# Mutations in a minibinder against a cyanobacterial serine/threonine kinase

The target is a serine/threonine kinase protein from Cyanophyceae, or possibly one domain of it.

Target sequence: MITLSLMNPAQGTSIRDWSFTEETVIRIGRAPDNEVVLLSSVVSRHHVELRRERAHWEIFSLGANGTFIDGEQVTDQAKLMDGATIRLAASGPIIQVKIDHP

Starting binder sequence: MRVIRLSEKEFIDMLKDEEYRQFALDILMQGIYEAAEEYMEEKGITAEELLRMLEKQYDKLLKLAKKRDFEKIRKIIKKYVEKYELEEVINLED

Computed backbone of the complex, before any changes:
């Protein structure tokens, strides 16, 4: 199971959680066909794709404004670790990642 | 299920702060979109139509926030809370 939490940057609290148990692909972006739809103007219609690779998750950065994991920009793809913080664009939404193993 | 929880005071305080203003508006739009998603088939509204409506509302609210017309913003938010039953998402206490 993977849980994605949209964070309040002023208070550091979770505003909204999405949990996925069986999905192997999770798309994040402004377009309505994403699994996680974020309405921020700096987020591309298809900004991030999370893919389950057997025993771990990978993140693919697709958005024009970039994607940052724990403050470092992802050039293409990166391994996504439990407890990671994803930011869509440098000033955009912050997503906290929790990965629970079955 | 409850989507987004942000009190009216917290929301207005974030709108007054240039650092958090855009985030506050993004979160309001997020809450409205997610609340209305349940009713889209019943109301005959596509997701793309809802998103276009919200983009226009974002621009309107942004202009009001820059003018510091928070009273009008509060009235608009109350209208959305009533229309989309957002009381669990945005807590508009007097």
């Amino acid at each position: 199971m993977i849980t994605l939490s949209l964070m309040n940057p002023a208070q550091g609290t979770s505003i909204r959680d999405w949990s996925f148990t069986e999905e192997t692909v999770i798309r994040i972006g402004r377009a309505p066909d994403n699994e996680v739809v974020l309405l921020s103007s700096v987020v591309s219609r298809h900004h991030v794709e999370l893919r389950r690779e057997r025993a771990h998750w990978e993140i693919f950065s697709l958005g024009a404004n970039g994607t940052f994991i724990d403050g470092e920009q992802v050039t293409d793809q990166a391994k996504l670790m439990d407890g990671a913080t994803i930011r869509l664009a440098a000033s955009g939404p912050i997503i906290q990642v929790k990965i629970d193993h079955p | 299920m409850r989507v987004i929880r942000l009190s009216e005071k917290e929301f207005i305080d974030m709108l007054k702060d240039e650092e958090y203003r855009q985030f506050a508006l993004d979160i309001l739009m997020q809450g409205i979109y997610e609340a209305a998603e349940e009713y889209m088939e019943e109301k005959g509204i596509t997701a793309e139509e809802l998103l276009r409506m919200l983009e226009k509302q974002y621009d309107k609210l942004l202009k009001l926030a820059k003018k510091r017309d928070f009273e009008k913003i509060r009235k608009i938010i109350k209208k959305y809370v009533e229309k989309y039953e957002l009381e669990e998402v945005i807590n508009l206490e007097d």

All structures and binding outcomes described here are computed predictions, and none has been checked by experiment.

## Helix 2 and its flanks

When binder glutamate 10 is changed to arginine and aspartate 26 to asparagine, predicted binding goes down. In helix 1, Arg10 retains the hydrogen bond to target Gln11 and adds packing against it. In helix 2, Asn26 still rests on target Ser40 but no longer hydrogen-bonds to it, and the bonds from binder Gln22 to target Ser41 and from binder Gln30 to the target Leu39 backbone also disappear. A carboxylate may suit this serine-bearing loop better than a neutral amide, although the two mutations are not tested separately. The starting design remains the parent.

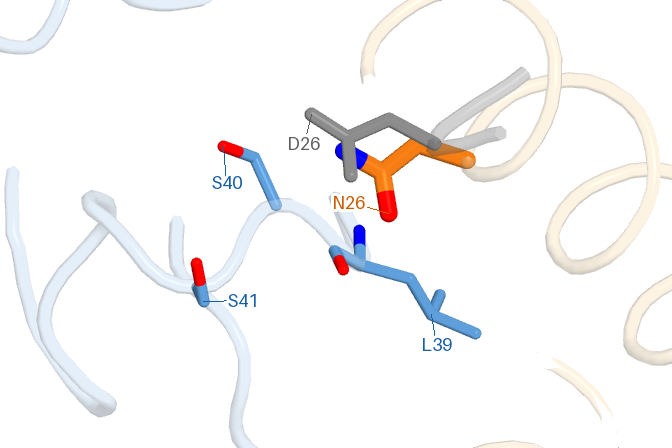
Aspartate 26 to asparagine beside target Leu39, Ser40 and Ser41, with the old side chain in gray, the new one in orange and target residues in blue. The close-ups each come from a single predicted structure, whose polar contacts are dashed; the text goes by what most predictions agree on, which may be fewer bonds.

The mutant combining isoleucine 4 to phenylalanine with leucine 51 to isoleucine is predicted to outperform the parent. In the binder's amino-terminal loop, Ile4 touches only target Ile15, whereas the broader Phe4 ring covers both Ile15 and Arg16 on that strand. Neighboring binder Arg5 gains a hydrogen bond to target Ser14. In helix 3, Ile51 meets target Pro32 and Leu39 just as leucine does. The new contacts cluster near position 4, but either mutation could contribute, and both are carried forward.

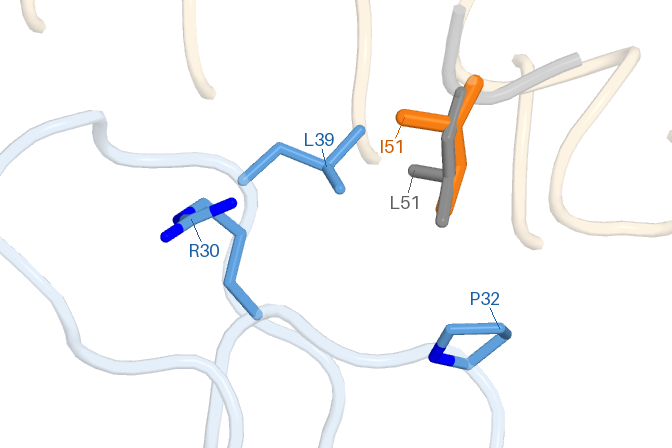
Leucine 51 to isoleucine, with target Arg30, Pro32 and Leu39.

Glutamine 30 to asparagine, placed in this new parent, appears favorable to modelled binding. Binder Gln30 hydrogen-bonds to the backbone of target Val37 and lies against Leu38. Asn30 bonds to the backbones of both Val37 and Leu39 and packs against Leu38 and Leu39. Being shorter by one methylene probably positions the amide better along this stretch of main chain, with less flexibility to lose. The mutation is kept.

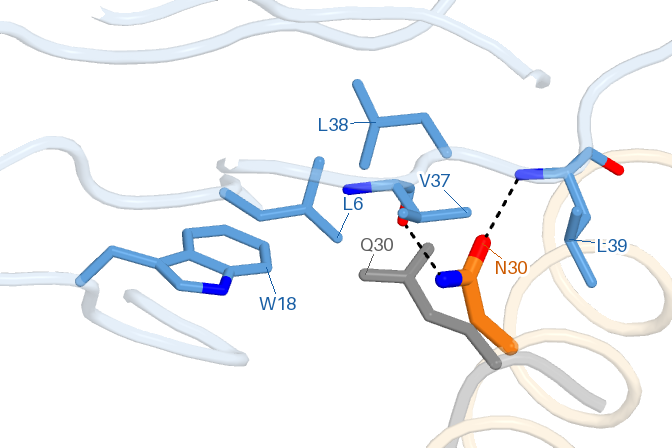
Glutamine 30 to asparagine, with target Leu6, Trp18, Val37, Leu38 and Leu39.

## The periphery of the interface

The valine 3 to isoleucine mutant shows improved predicted binding. Either side chain only grazes target Ile15, and binder Arg5 loses a hydrogen bond to the backbone of target Ser14, so the contacts do not explain the gain. Ile3 joins Phe4, Asn30 and Ile51 in the parent.

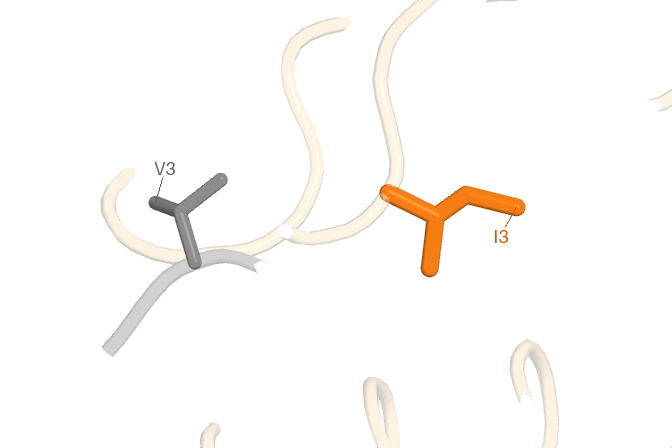
Valine 3 to isoleucine, with the old binder laid onto the new pose and no target residue close enough to draw.

For tyrosine 84 to phenylalanine, the computed verdict is strongly unfavorable. This helix 4 position has no lasting contact with the target, with or without its hydroxyl. Elsewhere, binder Arg5 loses its hydrogen bond to target Ser14, along with its backbone pairing and packing with Ile15. New polar contacts, including a salt bridge from binder Glu55 to target Arg30, do not compensate. The effect is presumably indirect, and Tyr84 stays.

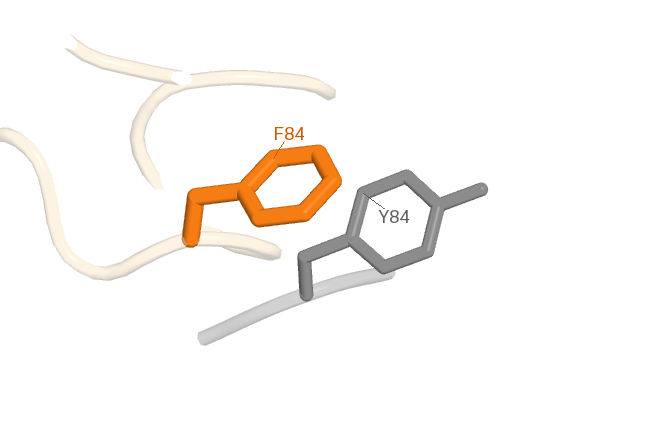
Tyrosine 84 to phenylalanine, with the old binder superposed on the new pose and no target residue within drawing range.

## The Pro9 and Ile15 patch and outlying binder positions

With phenylalanine 23 changed to histidine and glutamate 85 to lysine, predicted binding falls sharply. Binder Phe23 reaches from helix 2 to target Asn8, Pro9 and Ile15. His23 keeps only Pro9 of these and forms a hydrogen bond to the target Gly92 backbone, while the main-chain bond between binder Arg5 and target Ile15 is lost. Binder loop residue 85 makes no stable target contact in either form, which suggests, without proving, that the more polar ring is responsible. Neither mutation is kept.

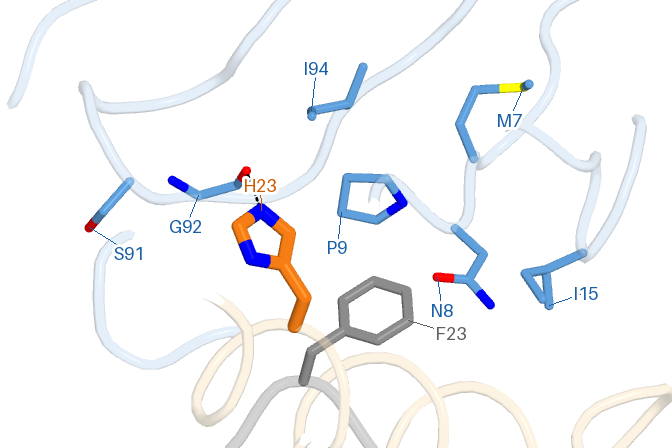
Phenylalanine 23 to histidine among target residues including Asn8, Pro9, Ile15 and Gly92.

The leucine 6 to isoleucine mutant is expected to underperform the parent by a wide margin. This binder loop residue still contacts target Ile15. However, binder Met14 leaves target Pro9, binder Asp26 leaves target Leu39, and binder Asn30 loses its bond to the target Val37 backbone. Branching closer to the main chain may alter how the loop and helices sit together. The binder retains Leu6.

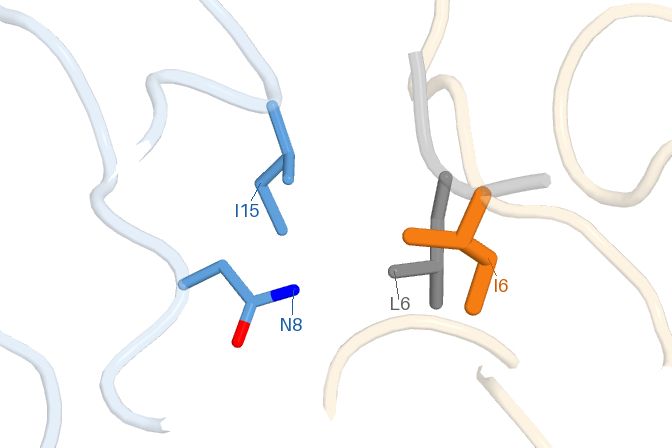
Binder leucine 6 to isoleucine, with target Asn8 and Ile15.

Pairing phenylalanine 23 to histidine with leucine 86 to isoleucine seems highly unfavorable to binding in the model. The binder shifts on the target, and His23 lies against target Pro9 and Ile94, giving up Asn8 and Ile15. Binder Phe4 comes away from target Ile15 and Arg16, and binder Arg5 loses its bond to target Ser14. Neither residue at binder loop position 86 engages the target steadily. The parent is unchanged.

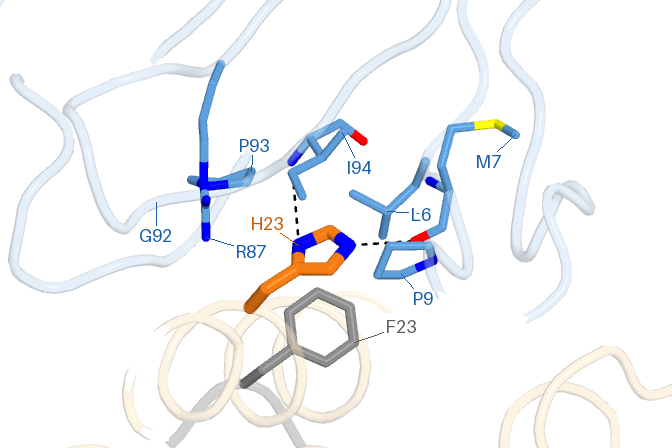
Phenylalanine 23 to histidine among target residues including Pro9, Gly92, Pro93 and Ile94.

The single mutant phenylalanine 23 to histidine shows greatly reduced predicted binding. His23 packs only against target Pro9, and the binder's amino-terminal loop again loosens, with Phe4 losing target Arg16 and Arg5 losing its hydrogen bonds to target Ser14 and Ile15. Histidine is therefore sufficient for a large loss without a change at position 85 or 86. The patch probably needs a larger, nonpolar ring to span Pro9 and Ile15. Phe23 is retained.

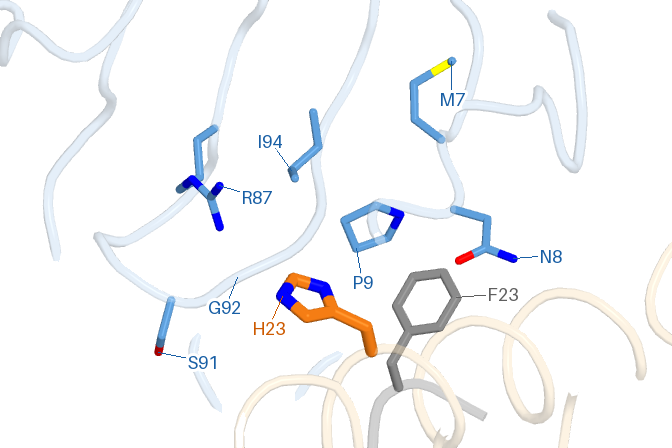
Phenylalanine 23 to histidine among target residues including Met7, Asn8, Pro9 and Gly92.

For lysine 78 to arginine, the predicted effect on binding is markedly unfavorable. The mutation preserves the positive charge in helix 4, and neither side chain holds a contact with the target. Binder Arg5 nevertheless loses its backbone bond to target Ile15, and binder Met14 and Asp26 lose their packing against target Pro9 and Leu39, respectively. Nothing at the mutated site accounts for this, and Lys78 stays.

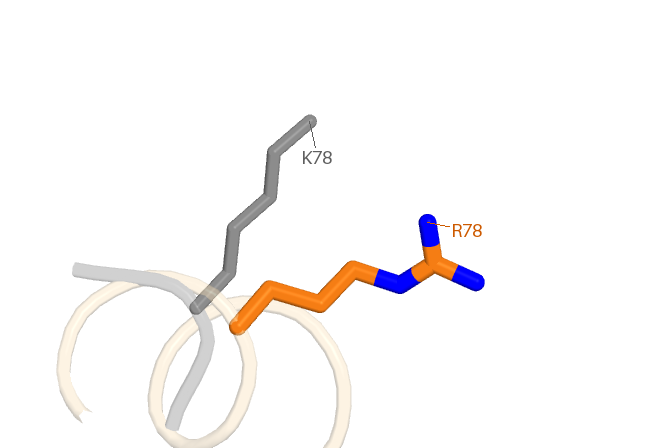
Lysine 78 to arginine, with the old binder laid onto the new pose and no target residue near enough to show.

If binder leucine 6 is changed to isoleucine and glutamate 93 to aspartate, computed binding drops steeply. Ile6 now only brushes target Asn8 and Ile15, while binder residue 93, near the carboxyl terminus, has no persistent target contact before or after. Binder Met14, Asp26 and Asn30 lose the same contacts as with Ile6 alone, so that mutation is probably enough to explain the result. Both are discarded.

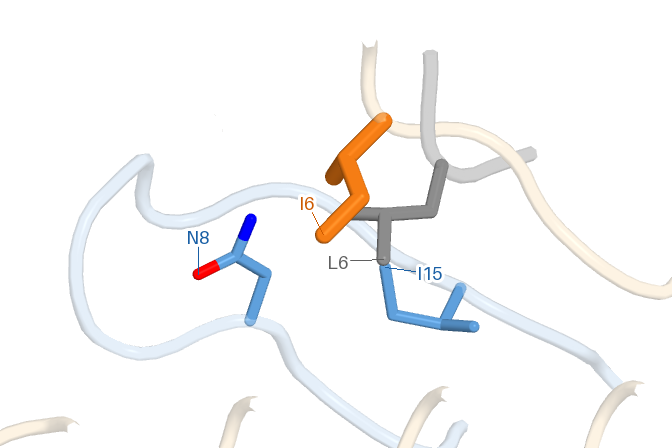
Binder leucine 6 to isoleucine beside target Asn8 and Ile15.

## The Pro32 and Leu39 surface and the Ile15 strand

The tyrosine 33 to leucine mutant falls far short of the parent in predicted binding. From helix 2, Leu33 touches target Val37 and Leu39 as tyrosine does. Along the same helix, however, Ile27 loses contact with target Leu6, and Asn30 loses its bond to the target Val37 backbone. The broad aromatic side chain may seat the helix in a way that leucine cannot. Tyr33 is retained.

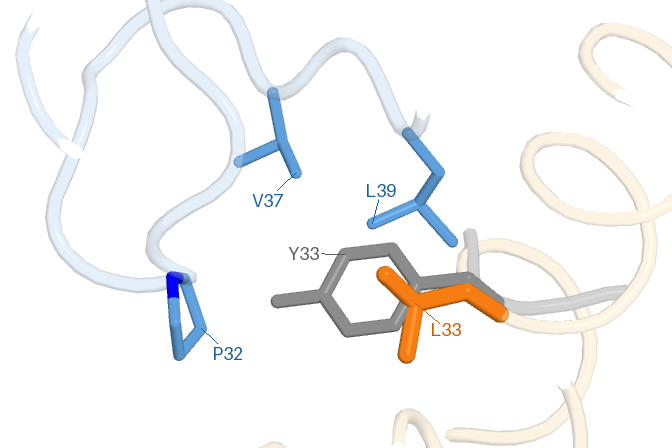
Tyrosine 33 to leucine, with target Pro32, Val37 and Leu39.

Phenylalanine 4 to methionine appears very damaging to modelled binding. Binder Met4 lies against target Thr13 instead of Ile15 and Arg16, and the adjacent backbone bond from binder Arg5 to target Ile15 is among the contacts lost. A rigid, flat ring seems to hold the loop along the target strand better than a flexible thioether does. Phe4 stays in the parent.

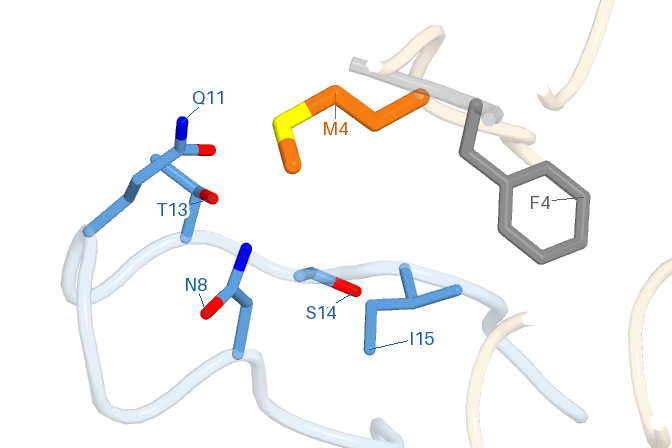
Phenylalanine 4 to methionine near target Asn8, Gln11, Thr13, Ser14 and Ile15, with the old binder laid onto the new pose.

The isoleucine 51 to valine mutant shows much weaker predicted binding. Binder Val51 still meets target Pro32 and Leu39, and the only contact change is an added hydrogen bond from binder Asp26 to target Ser40. The contacts thus leave the loss unexplained, although one carbon fewer may fill the space between helix 3 and the target less well. Ile51 is retained.

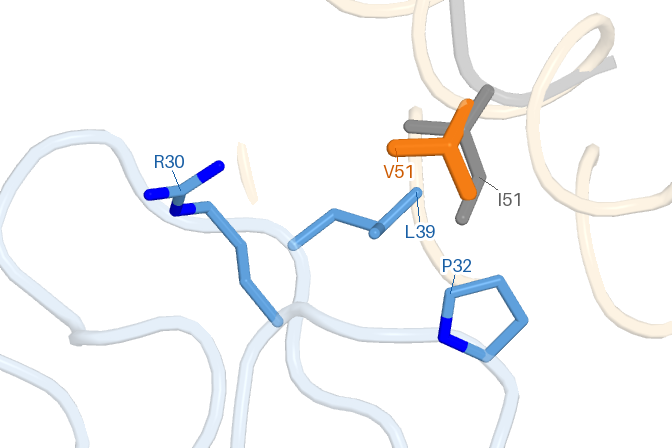
Isoleucine 51 to valine, with target Arg30, Pro32 and Leu39.

For phenylalanine 23 to valine, the model's verdict is strongly unfavorable. Binder Val23 reaches target Pro9 but not Asn8 or Ile15. Farther along helix 2, Asp26 and Ile27 lose their packing against target Leu39 and Leu6, respectively, and Asn30 loses its bond to target Val37. Together with the histidine mutants, this suggests that position 23 needs both size and hydrophobicity. The mutation is dropped.

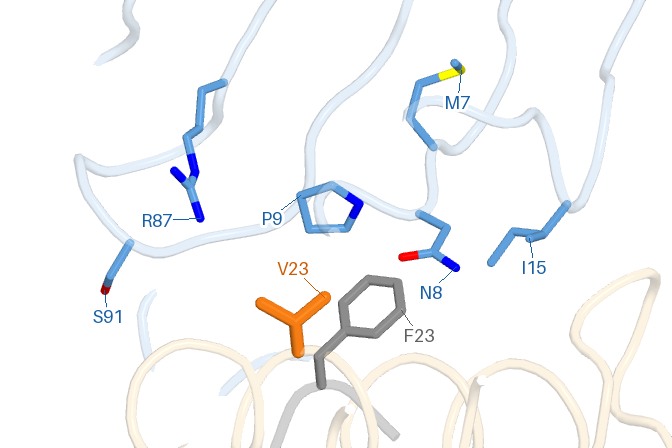
Phenylalanine 23 to valine among target residues including Asn8, Pro9 and Ile15.

When alanine 47 is changed to serine, predicted binding stays about the same. Both small side chains in binder helix 3 rest against target Pro32, and the added hydroxyl makes no hydrogen bond to the target. The parent keeps Ala47.

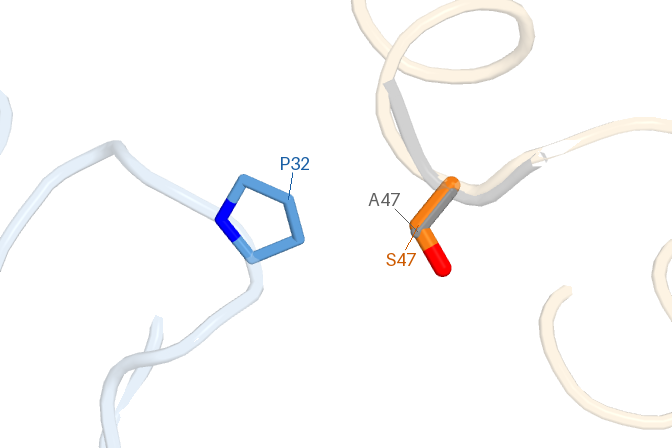
Alanine 47 to serine, with target Pro32.

## The interface as a whole

The best design carries valine 3 to isoleucine, isoleucine 4 to phenylalanine, glutamine 30 to asparagine and leucine 51 to isoleucine. Its predicted binding is far better than that of the starting design, and its interface is modelled with confidence.

Final binder sequence: MRIFRLSEKEFIDMLKDEEYRQFALDILMNGIYEAAEEYMEEKGITAEELIRMLEKQYDKLLKLAKKRDFEKIRKIIKKYVEKYELEEVINLED

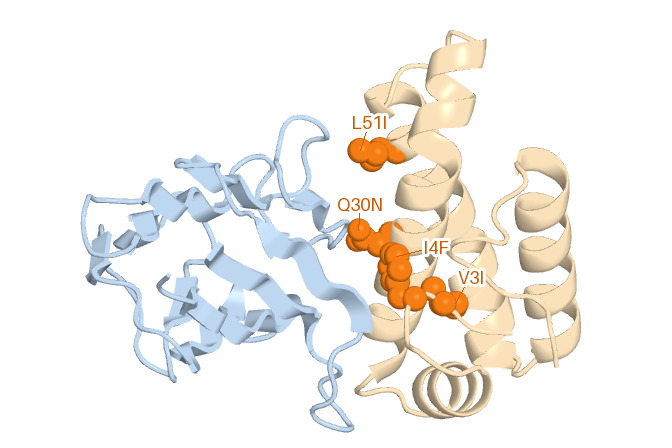
The final complex, with the target in pale blue, the binder in pale orange and side chains that differ from the start as orange spheres.

The predictions favor a binder that covers two largely nonpolar patches. Around target Pro9 and Ile15, they prefer phenylalanine at binder positions 4 and 23 and leucine at 6, supported by Met14, Tyr20 and Ile27. Binder Arg5 pairs with the target Ile15 backbone and forms a salt bridge to target Asp17, while isoleucine at 3 helps for no evident reason. Around target Pro32, Val37 and Leu39, the favored binder residues are an aromatic tyrosine at 33 and isoleucine at 51, with a short asparagine amide at 30 to bond to the target backbone. Alanine and serine serve about equally at 47. The best design also keeps binder Gln22 and Asp26 at the target's Ser40 and Ser41 loop, and Glu34 and Glu48 opposite target Arg16 and Arg45.

The predictions disfavor smaller or more polar residues at binder position 23, methionine at 4, isoleucine at 6, leucine at 33, valine at 51, and Arg10 combined with Asn26. Even conservative changes at Lys78 and Tyr84, away from the target, are costly in the model. Extra polar contacts to target Gln11, Arg30 or Ser40 recur in much poorer mutants, so they appear to be no substitute for close nonpolar packing and hydrogen bonds to the target's backbone.